Antibody Fv designs against archaeal ribosomal protein eL20

The target was large ribosomal subunit protein eL20 from Archaea.

Target sequence: MGVKGDKMKVYRIAGLYSPKGKKWYKFSKDVVADDESAAIEKVYSIIGSKYGIKRRLVDIKAIQEIKPEESNDPMVKYLTSGGNE

Starting Fv, numbered sequentially along each chain: VH: EVQLQESGPSLVKPSQTLSLTCSVTGDSDTDFRWSWIRKFPGNKLEYMGYILGDGSTNYHPSLKSRISITRDTSKNQYYLQLNSVTTEDTATYYCARLQDGYWGQGTSVTVSS VL: DIVLTQSPATLSVTPGDSVSLSCRASQSVEMVLHWYQQKSHESPRLLIKYGTMRESGIPSRFSGSGSGTDFTLSINSVETEDFGMYFCQQSNFSSDTFGGGTKLEIK

Modelled complex:
């Protein structure tokens, strides 16, 4: 785990994205990050890489810190269970 | 550089329909949320609604019964219709691409008999 | 509908002062709150996205903080070019709303 007093935070970020088309789709993604800004940047990278990508085609609508056990994302489960060092 | 410009009448009589045009230059990409916002006397802003690239719309609940937002992609133009106006609709009207903070210059509309 | 209440309505300061502008939401908007500046005869200018993320070209004297229902825009050492209206805005899946604004004016 991290240093004393530090805990890995988990953020659930939801919004809309358009994969270079006429339609906008909902998304929800859980990420481990130090703060909200870092979480937002991770989501832009993840969603953006899906189609090569412009940040302006991702529209974030909700950012919520959640407990690690509330996430079913495998990477979140791995990172928050002490898989990092 | 993206530019948005509102145009339309500056004076509309009560009970008539207000019709405004937003002309967009500097970007032909229509895959944004194109919004209409108005500023009342006293500097209060009100979101009115938006239209997406596929033509679908979202309207403020207080305006649903009398607002229509449409577009013409071949002209890169977006249109606002507000039916049955009253003097309370007197405002400066803006079109905007809120996702990246581009706004038109605004057009002042007075509703008066 | 989410109501955003800005306070104070007017804030009179001398250049060089540091100020804080408040935006309170009637229910949680989490971090999805944005700040705009509007000067006389100009369009609104986006300053801060998602509570804290300063837009490109915005001076570092502008900063945002808060989450949930209480948000603050801070201006460290106000400059003469900063006078004007400041609005907060939220955008969730259901609606977009603006606050009533704070007028920043010279004392």
């Amino acid at each position: 785990m991290g240093v004393k007093g530090d805990k890995m935070k988990v953020y659930r970020i939801a919004g809309l994205y358009s994969p270079k088309g006429k339609k906008w789709y909902k998304f929800s993604k859980d990420v481990v990050a130090d703060d909200e800004s870092a979480a937002i940047e991770k989501v832009y990278s993840i969603i953006g890489s899906k189609y090569g990508i412009k940040r302006r085609l991702v529209d974030i609508k909700a950012i919520q810190e959640i407990k690690p056990e509330e996430s079913n994302d495998p990477m979140v489960k791995y990172l928050t269970s002490g898989g990092n060092e | 550089e993206v530019q948005l410009q509102e145009s339309g009448p500056s004076l509309v009589k009560p009970s008539q329909t207000l019709s405004l045009t937003c002309s967009v230059t500097g970007d032909s990409d229509t895959d944004f949320r194109w919004s209409w916002i108005r500023k009342f006397p006293g500097n209060k802003l009100e979101y009115m609604g938006y239209i997406l690239g596929d033509g679908s719309t979202n309207y403020h609940p207080s305006l649903k019964s009398r607002i229509s937002i449409t577009r013409d992609t071949s002209k890169n133009q977006y249109y606002l219709q507000l039916n049955s106006v009253t003097t309370e609709d007197t405002a400066t009207y803006y079109c905007a691409r809120l996702q990246d903070g581009y706004w038109g210059q605004g057009t002042s509309v007075t509703v008066s008999s | 509908d989410i109501v955003l209440t800005q306070s104070p309505a007017t804030l009179s300061v001398t250049p060089g002062d540091s100020v804080s502008l408040s935006c309170r939401a009637s229910q949680s908007v989490e971090m999805v709150l944005h700040w705009y500046q509007q000067k006389s005869h100009e369009s609104p200018r986006l300053l801060i996205k998602y509570g804290t993320m300063r837009e490109s070209g915005i001076p570092s004297r502008f900063s945002g903080s808060g989450s949930g229902t209480d948000f603050t825009l801070s201006i460290n050492s106000v400059e003469t070019e900063d006078f004007g209206m400041y609005f907060c805005q939220q955008s969730n899946f259901s609606s977009d709303t603006f606050g009533g604004g704070t007028k920043l004016e010279i004392k």

All structures and binding changes were computed predictions, and none was measured experimentally.

Design 1. Light-chain Y50F removed the hydroxyl from a CDR-L2 tyrosine that lay against target Ile40 and Ile60 and hydrogen-bonded to the Ile60 backbone. Predicted binding was reduced relative to the starting Fv, which was retained. The variant could not be placed reliably on the target. Since phenylalanine preserved the ring, the missing hydrogen bond was the likely cause.

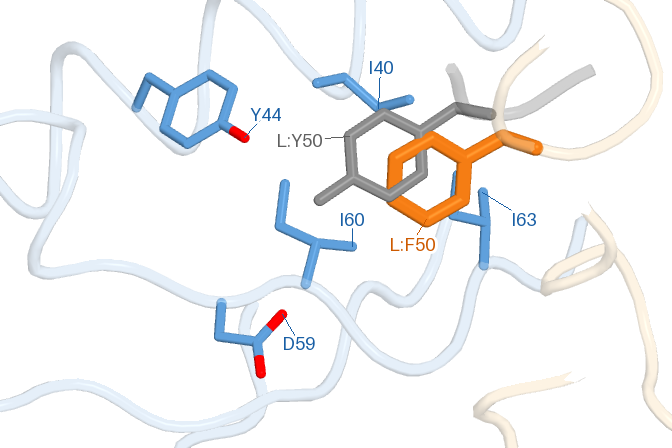
Light-chain Y50F, with the old side chain in gray, the new one in orange, and target residues including Ile40, Tyr44 and Ile60 in blue. In every panel, a dashed line is a polar contact in that particular model; the text follows the consensus of the predictions, so the two can differ.

Design 2. Heavy-chain F32V/R33K altered neighboring CDR-H1 residues. Phe32 had rested against target Arg56, while Arg33 formed a salt bridge with target Asp59 near the similarly charged Lys61. The pair was predicted to impair binding and was dropped. No dependable complex emerged, and the effects of the two replacements could not be separated.

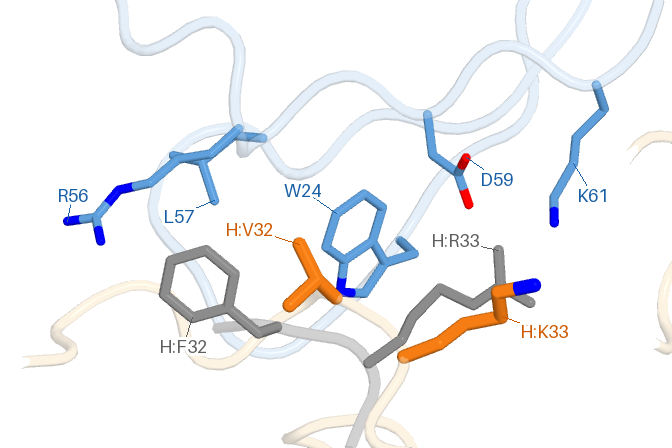
Heavy-chain F32V/R33K overlaid on the earlier pose, near target Trp24, Arg56, Asp59 and Lys61.

Design 3. Heavy-chain D31Q/D54W replaced two aspartates: Asp31 had contacted target Gly21, and Asp54 shared a backbone-to-backbone hydrogen bond with target Lys22. Predicted binding was reduced, so the starting Fv remained the best design so far. The new contacts were uncertain. Removing negative charges beside a lysine-rich target loop may have been costly, as may adding a bulky indole.

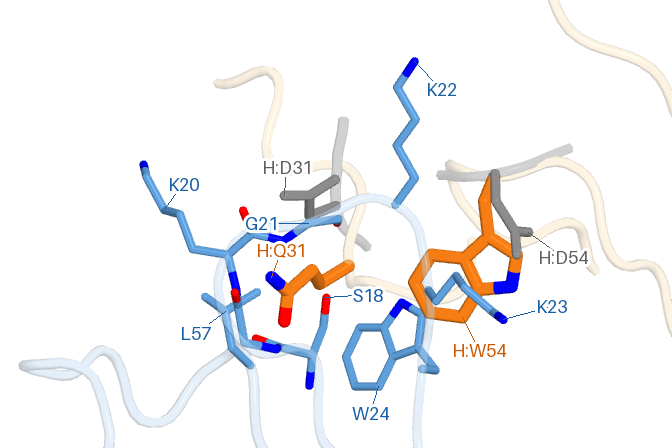
Heavy-chain D31Q/D54W overlaid on the earlier pose, beside target Ser18 through Trp24.

Design 4. Heavy-chain F32G removed the aromatic side chain that had rested against target Arg56. Predicted binding was improved, and this became the best design so far. Gly32 made only glancing contact with target Gly21, Trp24 and Arg56, so new packing did not explain the gain. Glycine's small size and backbone freedom may have let CDR-H1 settle more comfortably against the target.

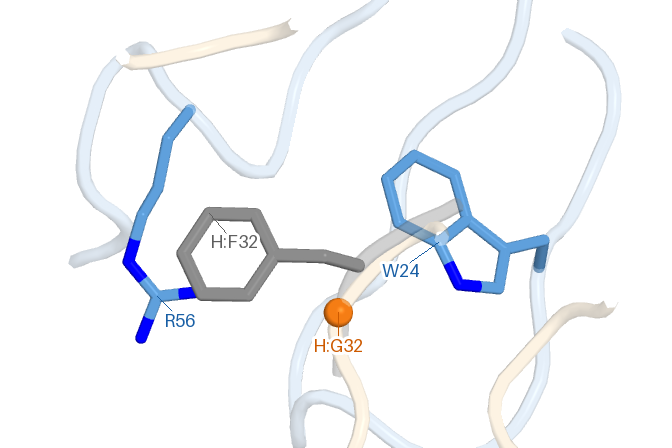
Heavy-chain F32G with target Trp24 and Arg56.

Design 5. Heavy-chain D31T/L52D changed Asp31, which now contacted target Gly21 and Lys22, and CDR-H2 Leu52, which lay against target Trp24. The pair was predicted to improve binding and was carried forward with Gly32. Thr31 kept the Gly21 contact and hydrogen-bonded to target Arg56 through both backbone and side chain. Asp52 stayed against Trp24 and added a hydrogen bond, plausibly to the indole NH. Heavy-chain Gly32 also gained a backbone hydrogen bond with target Gly21, and light-chain Met53 reached target Ser37. The richer polar network probably helped, although this design isolated neither replacement.

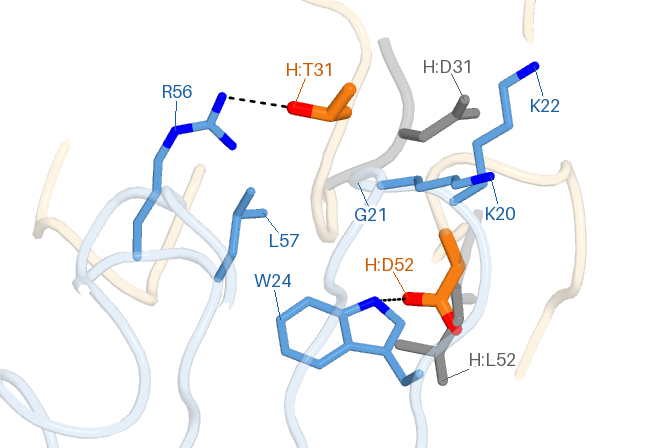
Heavy-chain D31T/L52D with target Gly21, Lys22, Trp24 and Arg56.

Design 6. Heavy-chain R97K was combined with light-chain F93I. Arg97 had touched target Arg56 despite their shared charge, and Phe93 had covered target Ala14, Gly15, Leu16 and Lys61. Predicted binding was greatly reduced, and neither was kept. The binding geometry was unresolved. Although charge and hydrophobic character were conserved, the flat guanidinium or phenyl group may have supplied a shape that its substitute lacked.

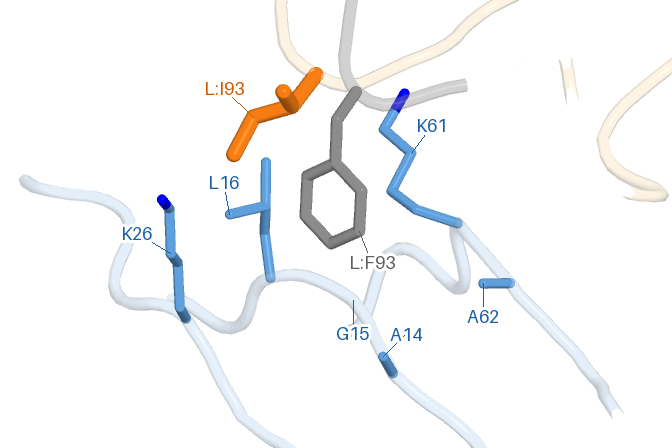
Light-chain F93I with target Ala14, Gly15, Leu16 and Lys61.

Design 7. Heavy-chain R33P accompanied light-chain Y50T. Arg33 had lain against target Trp24 and paired with Asp59. Tyr50 had contacted target Ile40 and Ile60, hydrogen-bonding to Tyr44 and the Ile60 backbone. The combination was predicted to impair binding severely and was discarded. No trustworthy pose was obtained. Proline could not form the salt bridge and threonine lacked tyrosine's reach, so either could have contributed.

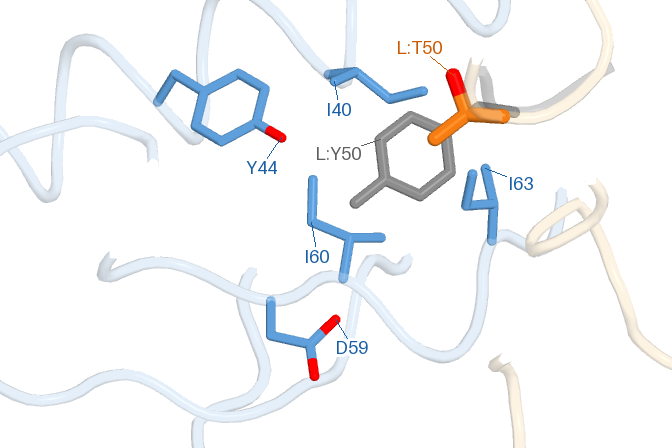
Light-chain Y50T overlaid on the earlier pose, near target Ile40, Tyr44 and Ile60.

Design 8. Light-chain E30D/S91Y changed two residues facing a target strand. Glu30 had run along target Ala62, Ile63 and Gln64, hydrogen-bonding to the Ile63 backbone and to Gln64, while Ser91 hydrogen-bonded to target Lys61. Predicted binding was sharply reduced, and design 5 remained the best design so far. Asp30 only grazed the strand, Tyr91 scarcely met target Asp59 and Lys61, and heavy-chain Gln99 lost its packing against Asp59. Aspartate was probably too short to preserve the bonds, and tyrosine may have been too large for the serine's site.

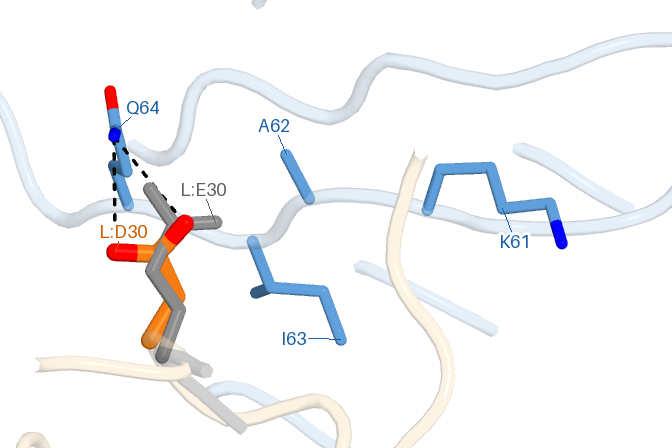
Light-chain E30D with target Lys61 through Gln64.

Design 9. Heavy-chain D52Y/G53Y put two aromatic rings into CDR-H2, where Asp52 had hydrogen-bonded to target Trp24 and Gly53 had brushed target Gly21 and Lys22. This was predicted to impair binding strongly and was not kept. Tyr52 contacted target Leu16 and Trp24 and hydrogen-bonded to Asp59, Tyr53 met Lys22, and heavy-chain Asp29 gained packing against target Arg56. However, heavy-chain Gly32 lost its backbone bond to Gly21, while heavy-chain Gln99 and Asp100 lost packing against Asp59 and Arg56, respectively. The added bulk may have made local contacts at the expense of the neighboring loops' fit.

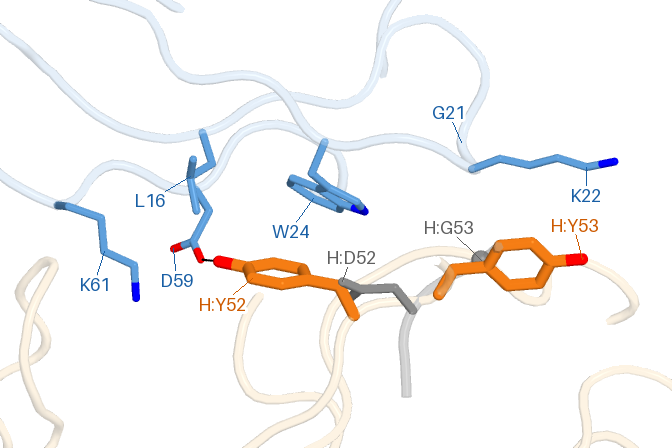
Heavy-chain D52Y/G53Y with target Leu16, Lys22, Trp24 and Asp59.

Design 10. Heavy-chain G53Y was paired with light-chain F93L. Gly53 had skimmed target Gly21 and Lys22, and Phe93 had covered target Ala14 through Leu16 and Lys61. Predicted binding was greatly reduced, and both were dropped. The complex was too uncertain to assign contacts. Crowding at the glycine site and loss of the flat phenyl surface were both plausible causes.

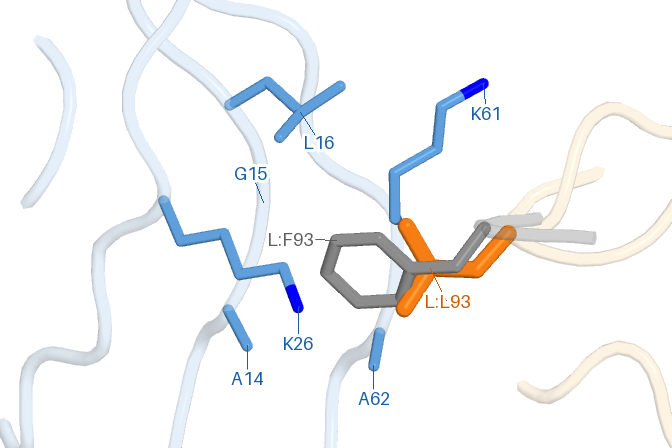
Light-chain F93L with target Ala14, Gly15, Leu16 and Lys61.

Design 11. Heavy-chain D100Y came with light-chain Y50I. Asp100 had contacted target Arg56, while Tyr50 lay against target Ile40 and Ile60 and hydrogen-bonded to Tyr44 and the Ile60 backbone. A large reduction in predicted binding left design 5 in place. The variant had no reliable placement. Isoleucine's inability to make side-chain hydrogen bonds may have mattered, as may the removal of negative charge beside Arg56.

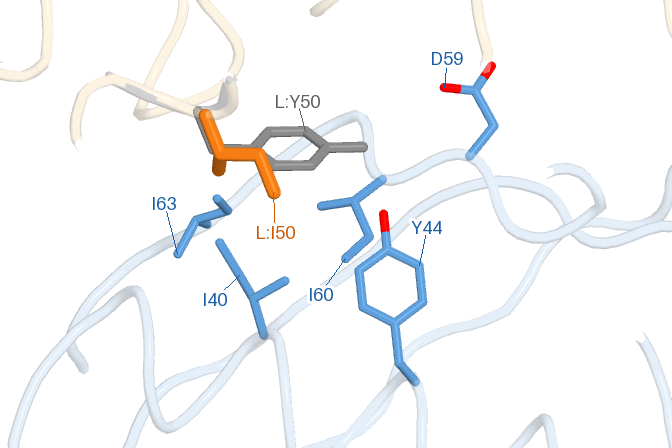
Light-chain Y50I overlaid on the earlier pose, near target Ile40, Tyr44 and Ile60.

Design 12. Heavy-chain T30D/Q99L changed Thr30, which had no consistent target contact, and CDR-H3 Gln99, which touched target Arg56 and Asp59 and hydrogen-bonded to the latter. Predicted binding was improved, making this the best design so far. Asp30 formed a salt bridge with target Lys22. Leu99 gave up the hydrogen bond but nestled against target Trp24 as well as Arg56 and Asp59, while light-chain Phe93 lost contact with target Leu16. Charge pairing, nonpolar packing on the indole, or both could have produced the gain.

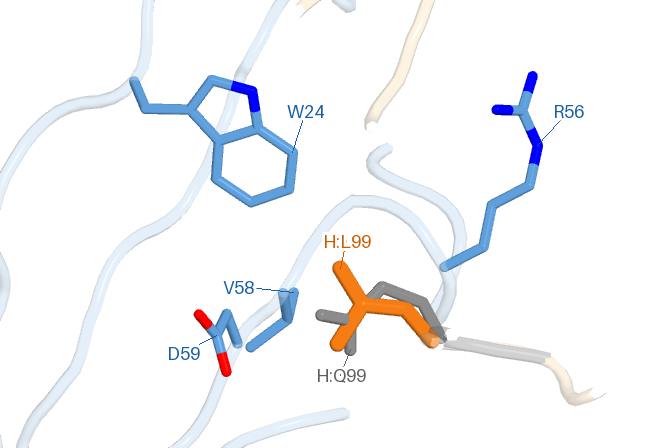
Heavy-chain Q99L with target Trp24, Arg56 and Asp59.

Design 13. Heavy-chain R33L removed the charge from a residue that lay against target Trp24 and paired with Asp59 near Lys61. The replacement was predicted to impair binding severely and was rejected. Leu33 retained only the Trp24 contact. In the heavy chain, Thr31 also lost its backbone bond to target Arg56, Asp52 its bond to Trp24, and Arg97 its packing against Arg56. Arginine at position 33 therefore seemed to provide both a salt bridge and support for the surrounding contacts.

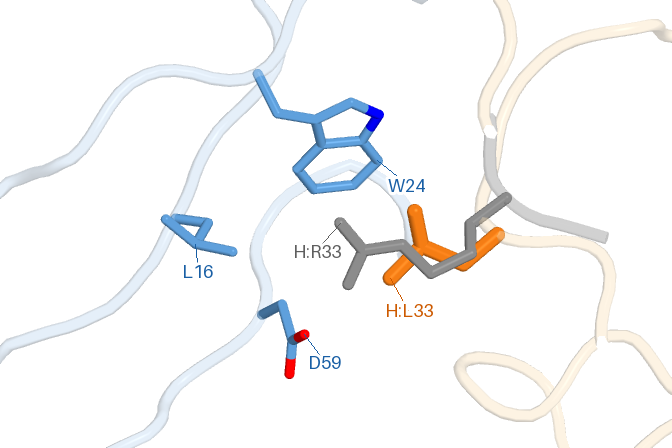
Heavy-chain R33L with target Leu16, Trp24 and Asp59.

Design 14. Heavy-chain R33K kept a positive charge at the same site beside target Trp24 and Asp59. Predicted binding was reduced, though less than with leucine, and arginine was retained. Lys33 preserved the packing and salt bridge and avoided the close approach to target Lys61. However, heavy-chain Asp52 and Asp54 lost their hydrogen bonds to target Trp24 and Lys22, respectively. Charge alone appeared insufficient, perhaps because the broader guanidinium group helped position CDR-H2.

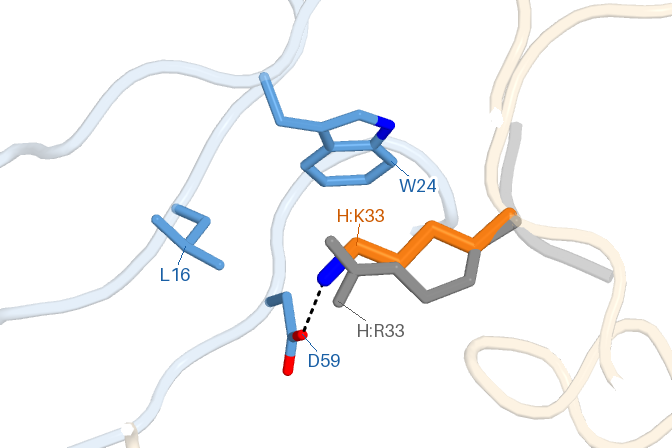
Heavy-chain R33K with target Leu16, Trp24 and Asp59.

Design 15. Heavy-chain D52L restored the starting leucine in place of the aspartate that touched and hydrogen-bonded to target Trp24. Predicted binding was greatly reduced, so Asp52 stayed. Although the new contacts could not be determined, this single replacement showed that the prediction now depended on the aspartate. A compact hydrogen-bond acceptor apparently suited this side of Trp24 better than a hydrocarbon of similar size.

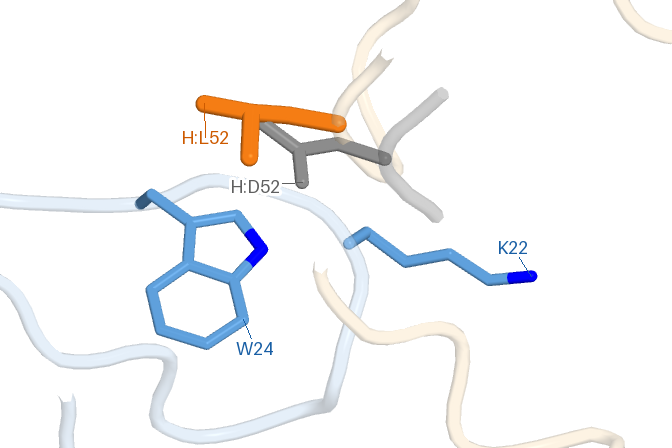
Heavy-chain D52L with target Lys22 and Trp24.

Design 16. Light-chain N92T changed a CDR-L3 residue that had only brushed target Lys61. It was predicted to improve binding and was added to design 12, giving the best design so far. Thr92 hydrogen-bonded to Lys61 through its own backbone. The benefit was therefore probably indirect, with the branched side chain favoring a loop shape that presented the backbone to the lysine.

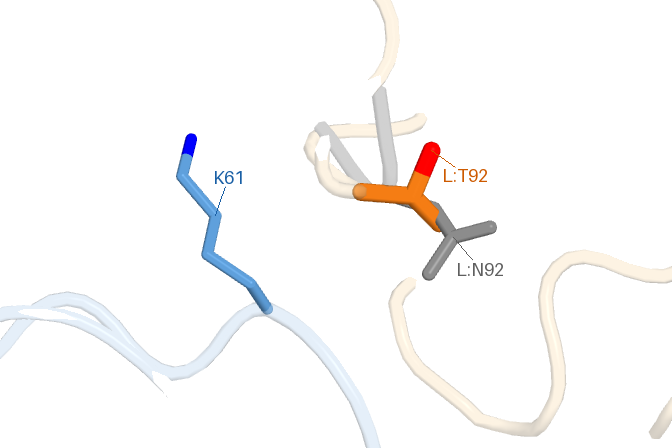
Light-chain N92T with target Lys61.

Design 17. Light-chain M31I/V32L reshaped two hydrophobic CDR-L1 residues that had contacted target Glu36 and Ile63, respectively. Predicted binding was reduced, and the pair was set aside. Ile31 reached target Glu36, Ile40 and Ile63, while Leu32 shifted to Lys61 and Ala62. Light-chain Tyr50 gained a hydrogen bond to target Tyr44 but lost the one to the Ile60 backbone, and light-chain Glu30 lost its bond to target Gln64. These losses may have outweighed both the extra packing and the separation of heavy-chain Arg33 from target Lys61.

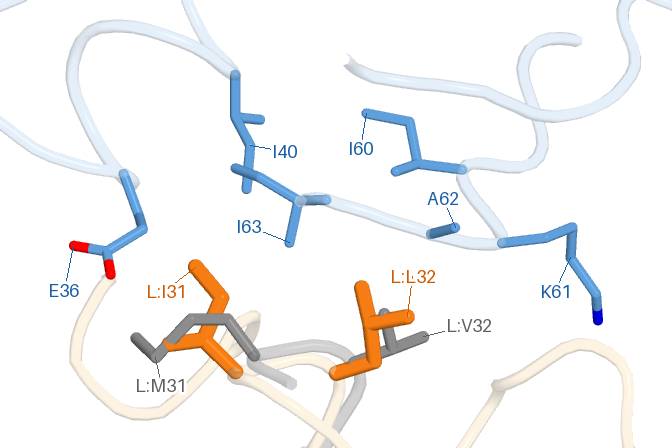
Light-chain M31I/V32L with target Glu36, Ile40 and Ile60 through Ile63.

Design 18. Heavy-chain D29E was combined with light-chain F93N. Asp29 had formed a salt bridge with target Arg56, and Phe93 had rested against target Lys61. The pair was predicted to impair binding and was not adopted. Both new residues made only marginal contact with those partners. The longer acid may have misplaced its carboxylate, and asparagine offered little nonpolar surface to the lysine's hydrocarbon stem.

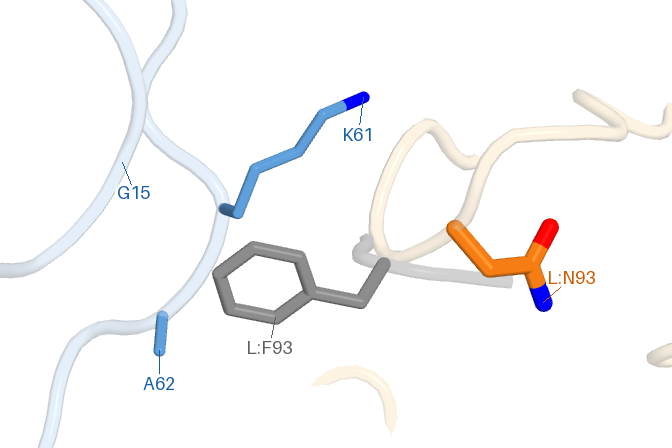
Light-chain F93N with target Gly15, Lys61 and Ala62.

Design 16 was the best overall, carrying heavy-chain T30D/D31T/F32G/L52D/Q99L and light-chain N92T. Its predicted binding was greatly improved over the starting Fv, and its interface was modelled with confidence.

Final sequence: VH: EVQLQESGPSLVKPSQTLSLTCSVTGDSDDTGRWSWIRKFPGNKLEYMGYIDGDGSTNYHPSLKSRISITRDTSKNQYYLQLNSVTTEDTATYYCARLLDGYWGQGTSVTVSS VL: DIVLTQSPATLSVTPGDSVSLSCRASQSVEMVLHWYQQKSHESPRLLIKYGTMRESGIPSRFSGSGSGTDFTLSINSVETEDFGMYFCQQSTFSSDTFGGGTKLEIK

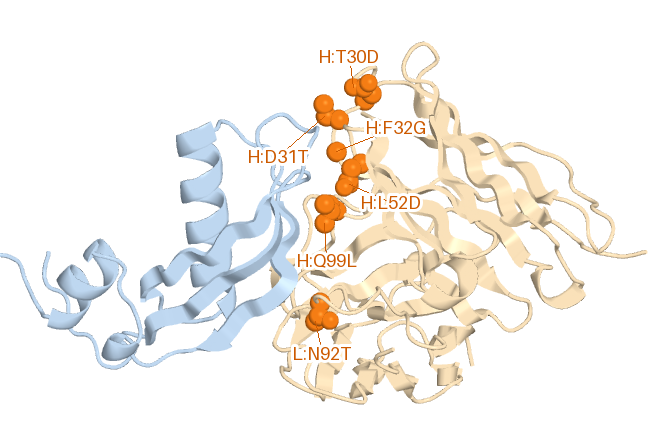
The final complex, with the target in pale blue, the Fv in pale orange, and side chains that differ from the start as orange spheres.

In the heavy chain, the predictions favored a close fit around target Trp24, Arg56 and Asp59. Single replacements gave the clearest support for glycine at 32, arginine at 33 to pair with Asp59, and aspartate at 52 to hydrogen-bond to Trp24. Heavy-chain Asp29 and Thr31 supplied polar contacts to Arg56, and Leu99 packed against all three target residues, but these were tested only in pairs. So was heavy-chain Asp30, whose salt bridge to target Lys22 was not among the final contacts.

In the light chain, the predictions favored hydrogen bonds along the target strand from Ile60 to Gln64. These came from Tyr50 with its hydroxyl, the long side chain of Glu30, and the backbones of Ser91 and Thr92. An aromatic residue at light-chain 93 also appeared preferable beside target Lys61, although it was never varied alone.

The predictions disfavored bulky aromatics at heavy-chain 52 to 54, shorter side chains at established polar contacts, and extra packing gained at the cost of backbone hydrogen bonds. Even conservative replacements at heavy-chain Arg33 and light-chain Tyr50 reduced predicted binding.